# Substitutions in a minibinder against a Bacteroides phage tail assembly protein

The target is a phage tail assembly protein from Bacteroides.

Target sequence: MNKVILYGKEYPNRVTMGAMIDFKRETGKDVNEIGADMELLTMFMFCCVRSACRADEVTFDLGFERFADGIDLSEFNRFQESMATGGEDGSKKKGQERKL

Starting minibinder: SLIEELLEEAKRLVEELRKAHEEKADFDSFMKIWMKIMFLAVKLRSLIIAEGSPETERQLKILDELNEEVKKIFPKAMEYFANQ

Predicted complex (target, then binder):
């Protein structure tokens, strides 16, 4: 579930073609050029949230700096953990209890 | 160590990304895996630099190689999605 909570409000956060277009316009770079650059990744997150809000008719009036100020390291790590745990359905061991 | 465990996870995710493209996963499924890799790559770089161990150069090289693999996979996937 890709959502972000900024300044007490919940915003959708998903990848769209619009986000990738906006990223190119904002940075002059394709998303393929992000690599391990935190600033570029944060800009892409901004574009994803803004685009998702537009599609969902959610009011989004944060500029990039306000958005980035709301993404601390804790929130950044939470998104990474959310993405990682979302894929565990079939690989998690089943509880196998033995009755003595 | 945590850094070595995360490097192994990054390797697994890059293989998952490659496989998703080969199996014609949809755009959303592919991009979710790609996003996981990007978040992990940023975190890994920060952790490796902050630790500053004798392993730093080797670890950054592994990370760079993984990023280069993603740079090869991603454009092919985008071209596929554009042609449907």
């Amino acid at each position: 579930m890709n959502k972000v909570i900024l300044y007490g409000k919940e915003y959708p956060n998903r990848v769209t073609m619009g986000a990738m277009i906006d990223f190119k316009r904002e940075t002059g770079k394709d998303v393929n050029e992000i690599g391990a650059d935190m600033e570029l990744l944060t800009m892409f997150m901004f574009c994803c949230v803004r685009s998702a809000c537009r599609a969902d008719e959610v009011t989004f009036d944060l500029g990039f700096e306000r958005f980035a100020d709301g993404i601390d390291l804790s929130e950044f790590n939470r998104f990474q953990e959310s993405m990682a745990t979302g894929g565990e359905d079939g690989s998690k061991k089943k509880g196998q209890e033995r009755k003595l | 160590s945590l850094i070595e465990e995360l490097l192994e996870e990054a390797k697994r995710l890059v293989e998952e990304l490659r496989k998703a493209h080969e199996e014609k996963a949809d755009f959303d499924s592919f991009m979710k895996i790609w996003m996981k890799i990007m978040f992990l790559a940023v975190k890994l770089r920060s952790l490796i630099i902050a630790e500053g161990s004798p392993e730093t150069e080797r670890q950054l090289k592994i990370l760079d190689e993984l990023n280069e693999e993603v740079k090869k996979i991603f454009p092919k996937a985008m071209e596929y999605f554009a042609n449907q």

Every structure described here, and every gain, loss or lack of change in binding, is a computational estimate rather than a measurement.

## Trial 1: P75S

P75, in the binder's third helix, only grazes target N32. Does serine here make a worse binder?

No, it is predicted to bind better, and P75S enters the working design. S75 hydrogen-bonds to N32, while binder N67 gains contact with target G35 and binder F27 loses target V15. Relieving the helix of a proline may matter more than the new bond.

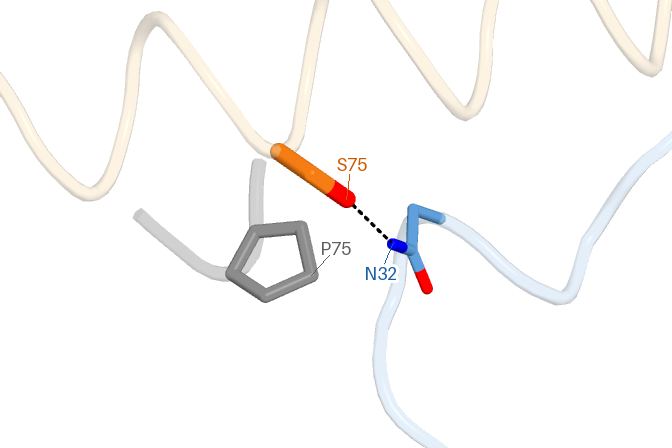
P75S beside target N32, with the old side chain in gray, the new one in orange and target residues in blue. Here and below, any dashes link polar atoms that lie close in one sampled model; only those that persist from model to model count as bonds in the text.

## Trial 2: K72P

Binder K72, also in the third helix, has no lasting contact with the target. How would proline change engagement?

It strengthens predicted engagement, so K72P is kept. P72 makes no steady contact either, though binder K32 now reaches target G86. Proline usually disrupts helices, and the contacts do not explain this gain.

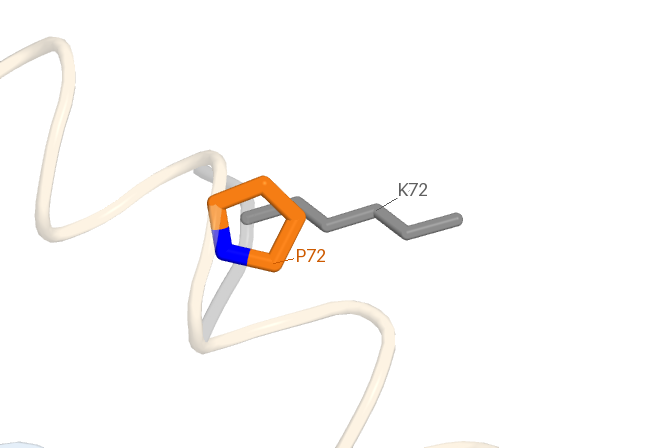
K72P, with no target residue near enough to draw.

## Trial 3: V42T

V42, in the binder's second helix, rests against target A36, M38 and L41. Is binding gained or reduced with threonine?

Reduced, in the prediction, so valine stays. T42 holds M38 and L41 but loses A36. Threonine is shaped like valine with a hydroxyl in place of a methyl, which probably suits this nonpolar patch poorly.

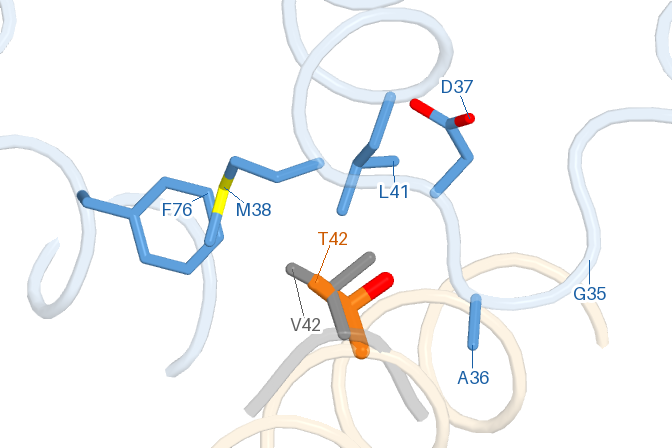
V42T among target A36, M38, L41 and F76.

## Trial 4: K36R

K36, in the binder's second helix, lies against target M83 and A84. Is there any binding benefit from arginine?

Neither benefit nor harm is predicted, and lysine remains. R36 keeps only A84, suggesting that this position's contact with M83 counts for little.

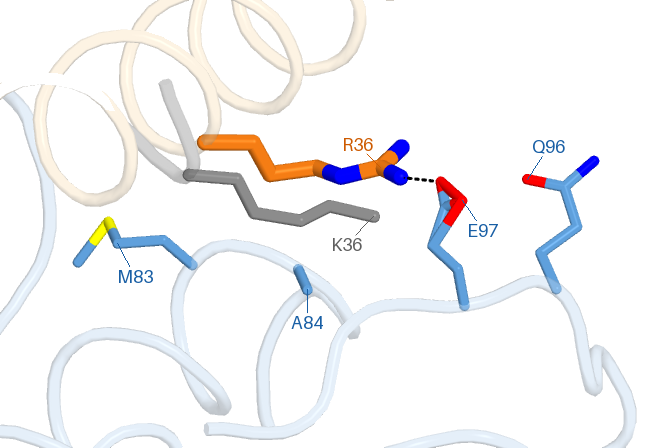
K36R near target M83, A84, Q96 and E97.

## Trial 5: M38R

The binder's M38, in its second helix, brushes target G35 and L41. Would arginine leave the binder worse off?

No, predicted binding is far better, and M38R joins the working design. R38 packs against target I34 and G35 and hydrogen-bonds to the G35 backbone. Arginine seems to suit this spot because its long stem can pack while its tip donates a bond that methionine cannot.

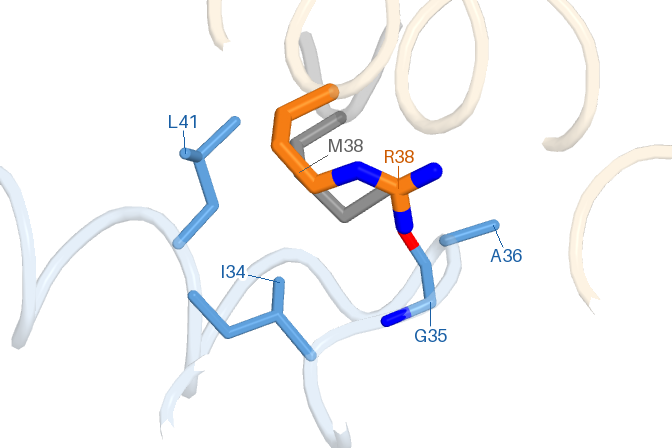
M38R beside target I34, G35, A36 and L41.

## Trial 6: R38Y and V42Y

Binder R38 engages target I34 and G35, and binder V42 sits against target A36, M38 and L41. What would tyrosine at both positions do to engagement?

It greatly weakens computed engagement, and the pair is dropped. The variant cannot be placed on the target with confidence, so its contacts are unknown. Two large rings on neighboring helical turns may crowd the interface, but neither can be blamed individually.

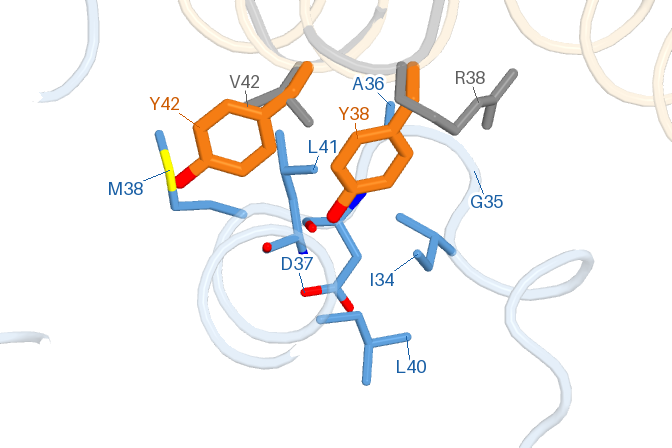
R38Y and V42Y, laid onto the earlier design's pose, near target I34, G35, A36, M38 and L41.

## Trial 7: V70E

V70, in the binder's third helix, makes only glancing contact with target N32. Does glutamate raise or lower binding?

Neither, by the prediction, and valine is retained. E70 has no steady target contact, and binder K71 loses its packing and backbone hydrogen bond with N32. Those contacts appear dispensable in this variant.

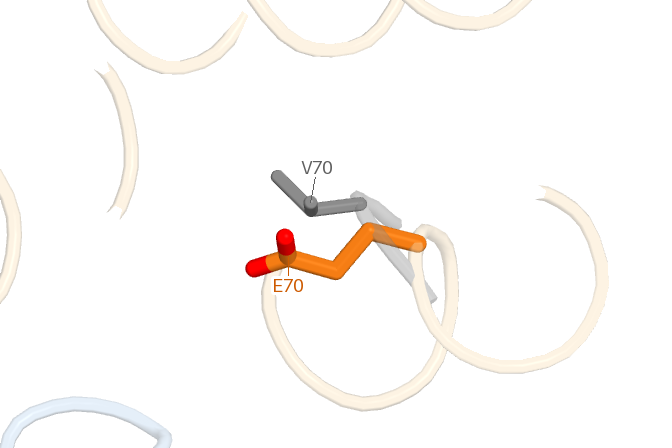
V70E, with no target residue within drawing range.

## Trial 8: K71T and Q84T

K71, in the binder's third helix, packs against target N32 and shares a backbone hydrogen bond with it. Binder Q84, at the chain's end, has no steady contact. Does binding benefit from threonine at both?

No, the pair is a predicted liability and is discarded. T71 just skims N32, and T84 stays clear of the target. Similar losses did no apparent harm with V70E, so threonine's poor fit in helices may contribute, though the substitutions are not separated.

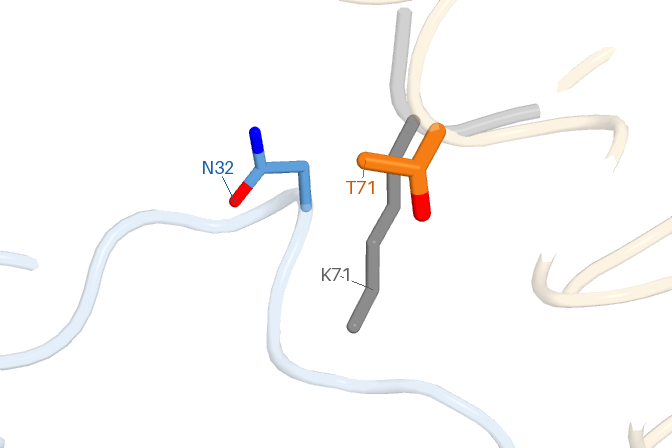
K71T next to target N32.

## Trial 9: K32N and F81Q

K32, in the binder's second helix, lightly touches target M83 and G86, while F81, in its third, has no steady contact. Is the binder worse with asparagine and glutamine, respectively?

No, it is expected to bind about the same, and neither is adopted. Binder N32 grazes target M83 and G87, and Q81 remains off the interface. Both original side chains seem to contribute little in this pose.

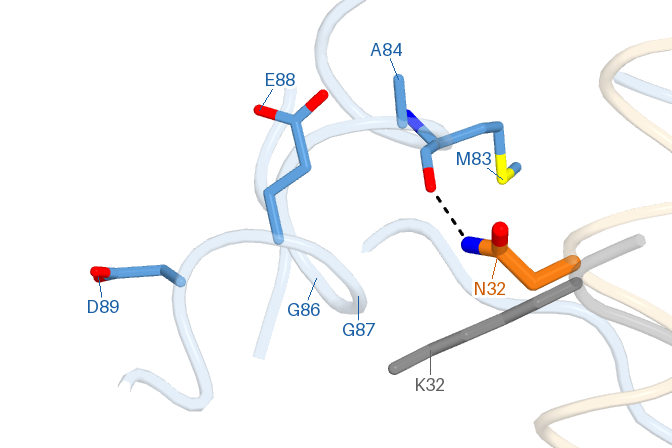
K32N near target M83, A84, G86 and G87.

## Trial 10: M31L

M31, in the binder's second helix, packs against target V15. How would leucine alter engagement?

It leaves modelled engagement about level, so methionine stays. L31 touches target V15 and M20, but binder F27 and M78 lose M20, while binder K32 picks up target A84. The hydrophobic packing looks redistributed rather than improved.

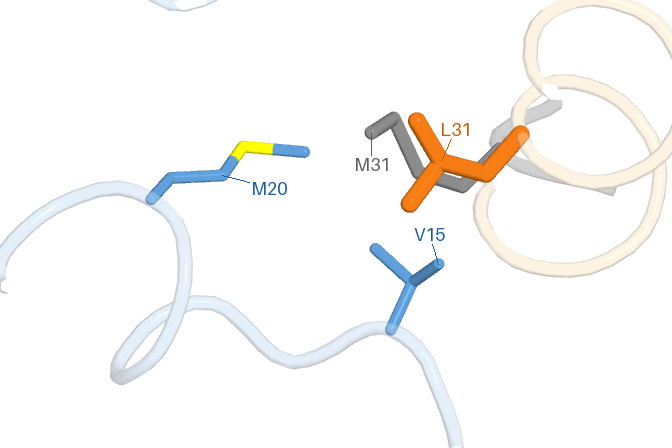
M31L against target V15 and M20.

## Trial 11: Q84H

The binder's terminal Q84 has no regular partner on the target. Is binding gained or reduced with histidine?

Neither is predicted, and the working design stands. H84 also makes no steady contact, which probably explains the indifference.

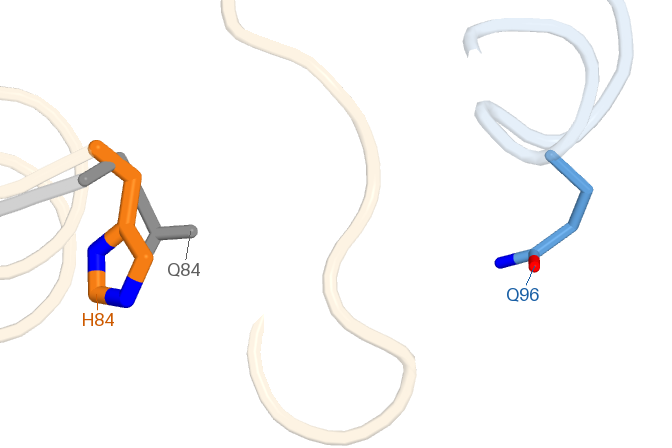
Q84H with target Q96.

## Trial 12: V42F

Binder V42 nestles against target A36, M38 and L41. Is there anything to gain from phenylalanine?

No, it is a large predicted liability, and valine stays. F42 retains only target M38. Binder F39 also loses target F79, and binder N67 loses target G35. The ring is probably too big for the site and disturbs the surrounding fit.

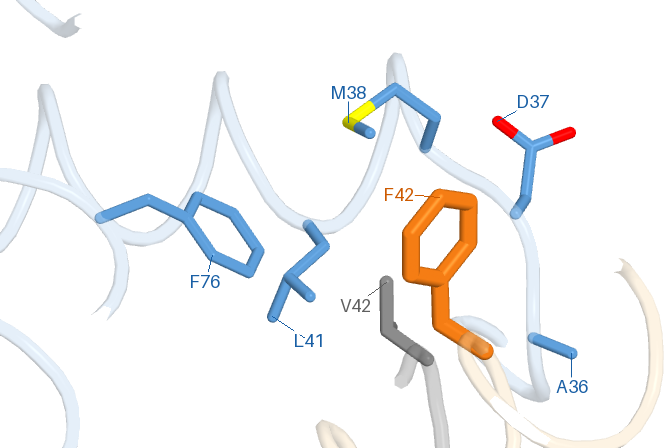
V42F among target A36, M38, L41 and F76.

## Trial 13: F39M

F39, in the binder's second helix, packs against target L41, M45, F76, F79, Q80 and M83. Does methionine make a worse binder?

No, predicted binding is about the same, and phenylalanine is retained. M39 gives up M45 and M83 but keeps the rest, and binder M35 loses target V15. A long, flexible hydrophobic chain apparently fills enough of this pocket to stand in for the ring.

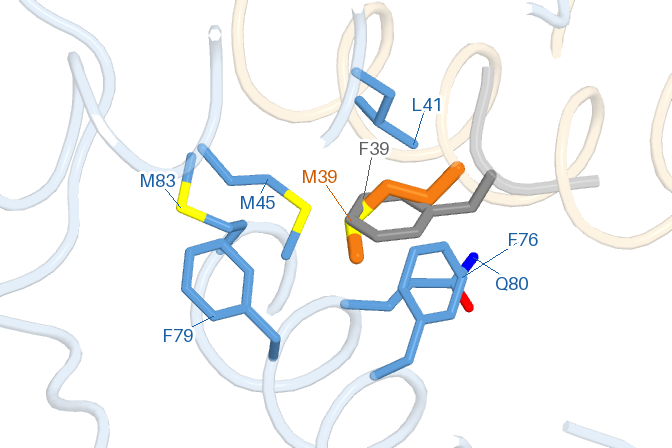
F39M amid target L41, M45, F76, F79, Q80 and M83.

## Trial 14: K36G and F74L

Binder K36 now rests on target A84, and F74, in the binder's third helix, contacts target V31 and N32. How would glycine and leucine, respectively, change engagement?

They strengthen predicted engagement, and both enter the working design. The binder shifts on the target, with G36 grazing A84 and L74 keeping N32 but not V31. Binder K32 gains packing against target A84 and T85, plus a backbone-to-backbone hydrogen bond with T85. Smaller side chains may let the binder settle differently, but neither substitution can take the credit alone.

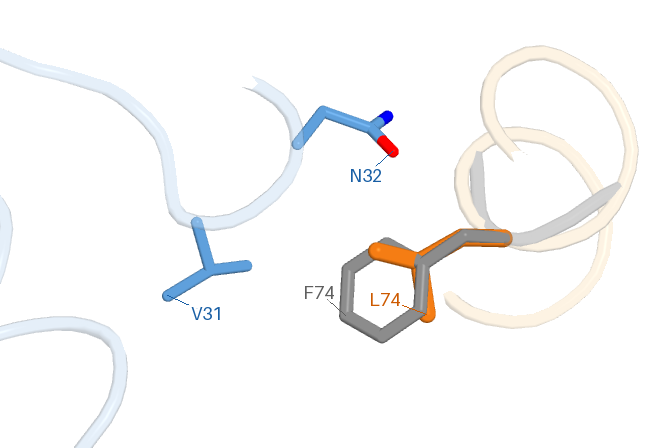
F74L near target V31 and N32, with the old binder laid onto the new pose.

## Trial 15: E16F

E16, in the binder's first helix, makes no sustained target contact. Does binding rise or fall with phenylalanine?

It holds about steady in the prediction, so glutamate remains. F16 only brushes target T85, probably burying too little of its ring to help.

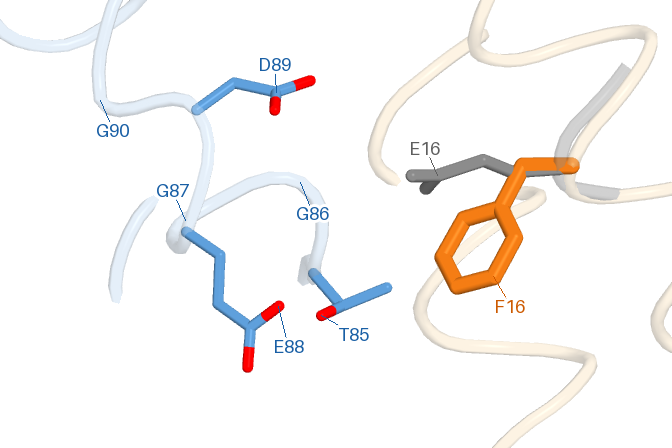
E16F near the target stretch from T85 to G90.

## Trial 16: L47E

L47, in the binder's second helix, has no steady contact with the target. Does glutamate bring any benefit?

No benefit and no harm are predicted, and leucine stays. E47 grazes target K99, and binder K32 stops packing against target T85. The opposite charges could attract, but so fleeting an encounter seems to add little.

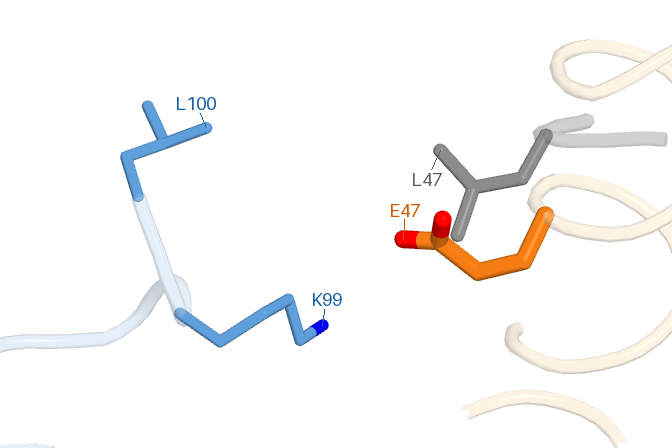
L47E near target K99 and L100.

## Trial 17: V42F and R45H

Binder V42 contacts target A36, M38 and L41, and R45, on the next helical turn, also rests on A36. Is the binder worse with phenylalanine and histidine, respectively?

Yes, it is predicted to bind far worse, and both are rejected. F42 touches target M38 and F76, while H45 keeps A36. Binder F39, A41 and K43 lose target M83, A36 and F76, respectively. V42F alone also brought a large drop, so it is the likely cause, and R45H does not rescue it.

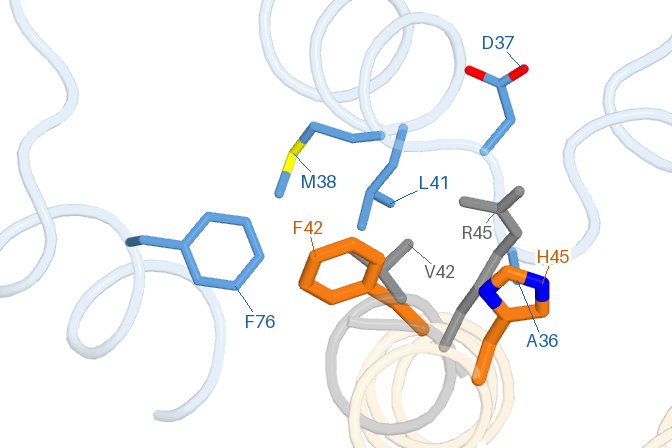
V42F and R45H near target A36, M38, L41 and F76.

## Trial 18: S75L

Binder S75 hydrogen-bonds to target N32. What would leucine do to engagement?

It leaves computed engagement much as it was, and serine is kept. L75 only skims N32, and binder K32 loses its packing against target T85. The hydrogen bond thus looks optional, supporting the idea that P75S helped by removing proline.

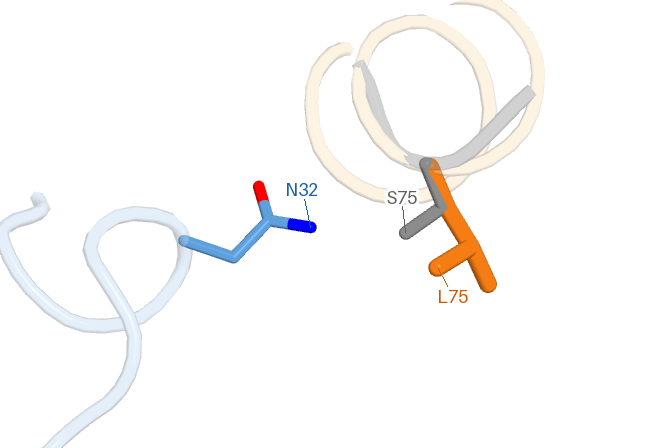
S75L beside target N32.

## Trial 19: F39I

Binder F39 fills the pocket formed by target L41, M45, F76, F79, Q80 and M83. Is binding gained or reduced with isoleucine?

Reduced, according to the prediction, so phenylalanine stays. I39 keeps only F76 and Q80. Binder M35 picks up target L41, and binder K32 loses its backbone bond with target T85. Short, branched isoleucine probably cannot reach as deeply as phenylalanine or methionine.

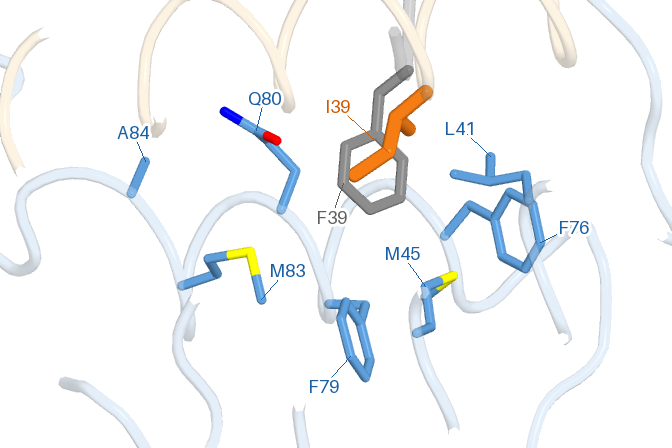
F39I amid target L41, M45, F76, F79, Q80, M83 and A84.

## What does this target want from a binder?

The best design carries K36G, M38R, K72P, F74L and P75S, and is predicted to bind far better than the starting one.

Final minibinder: SLIEELLEEAKRLVEELRKAHEEKADFDSFMKIWMGIRFLAVKLRSLIIAEGSPETERQLKILDELNEEVKPILSKAMEYFANQ

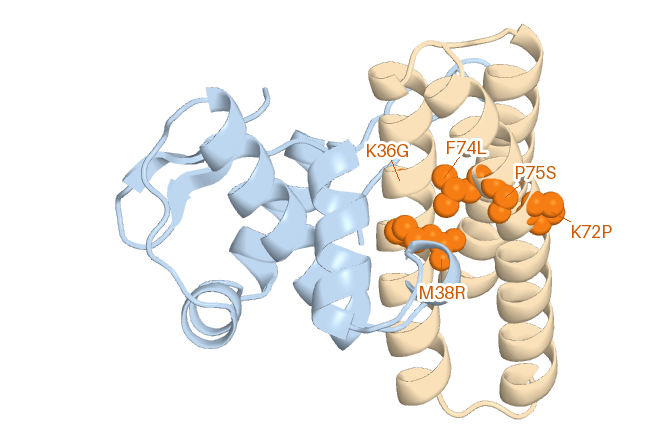
The whole final complex, with the target in pale blue, the binder in pale orange and side chains that differ from the start as orange spheres.

The predictions favor an interface carried by the binder's second helix. Position 38 gives the largest gain with arginine, which packs along target I34 and G35 and bonds to the backbone. Position 39 prefers a hydrophobic side chain with reach, phenylalanine or methionine, for the pocket around target L41, F76 and F79. Position 42 favors small, nonpolar valine against target A36, M38 and L41.

Around these, binder F27, M31, W34 and M35 cover a hydrophobic surface that includes target V15, M20, V31 and F44. Of this group only position 31 is varied, and it accepts leucine. Binder K43, also untested, hydrogen-bonds to target N77 and Q80.

The third helix lies along target N32, where the predictions favor serine over proline at binder position 75 and tolerate leucine. They also favor binder G36 and L74 as a pair, and P72 for reasons the contacts leave unclear.

The predictions argue most strongly against aromatic bulk at binder position 42. They also disfavor threonine there, isoleucine at 39, and K71T combined with Q84T. Substitutions that merely bring a side chain within grazing distance of the target, such as E16F and L47E, offer no predicted gain.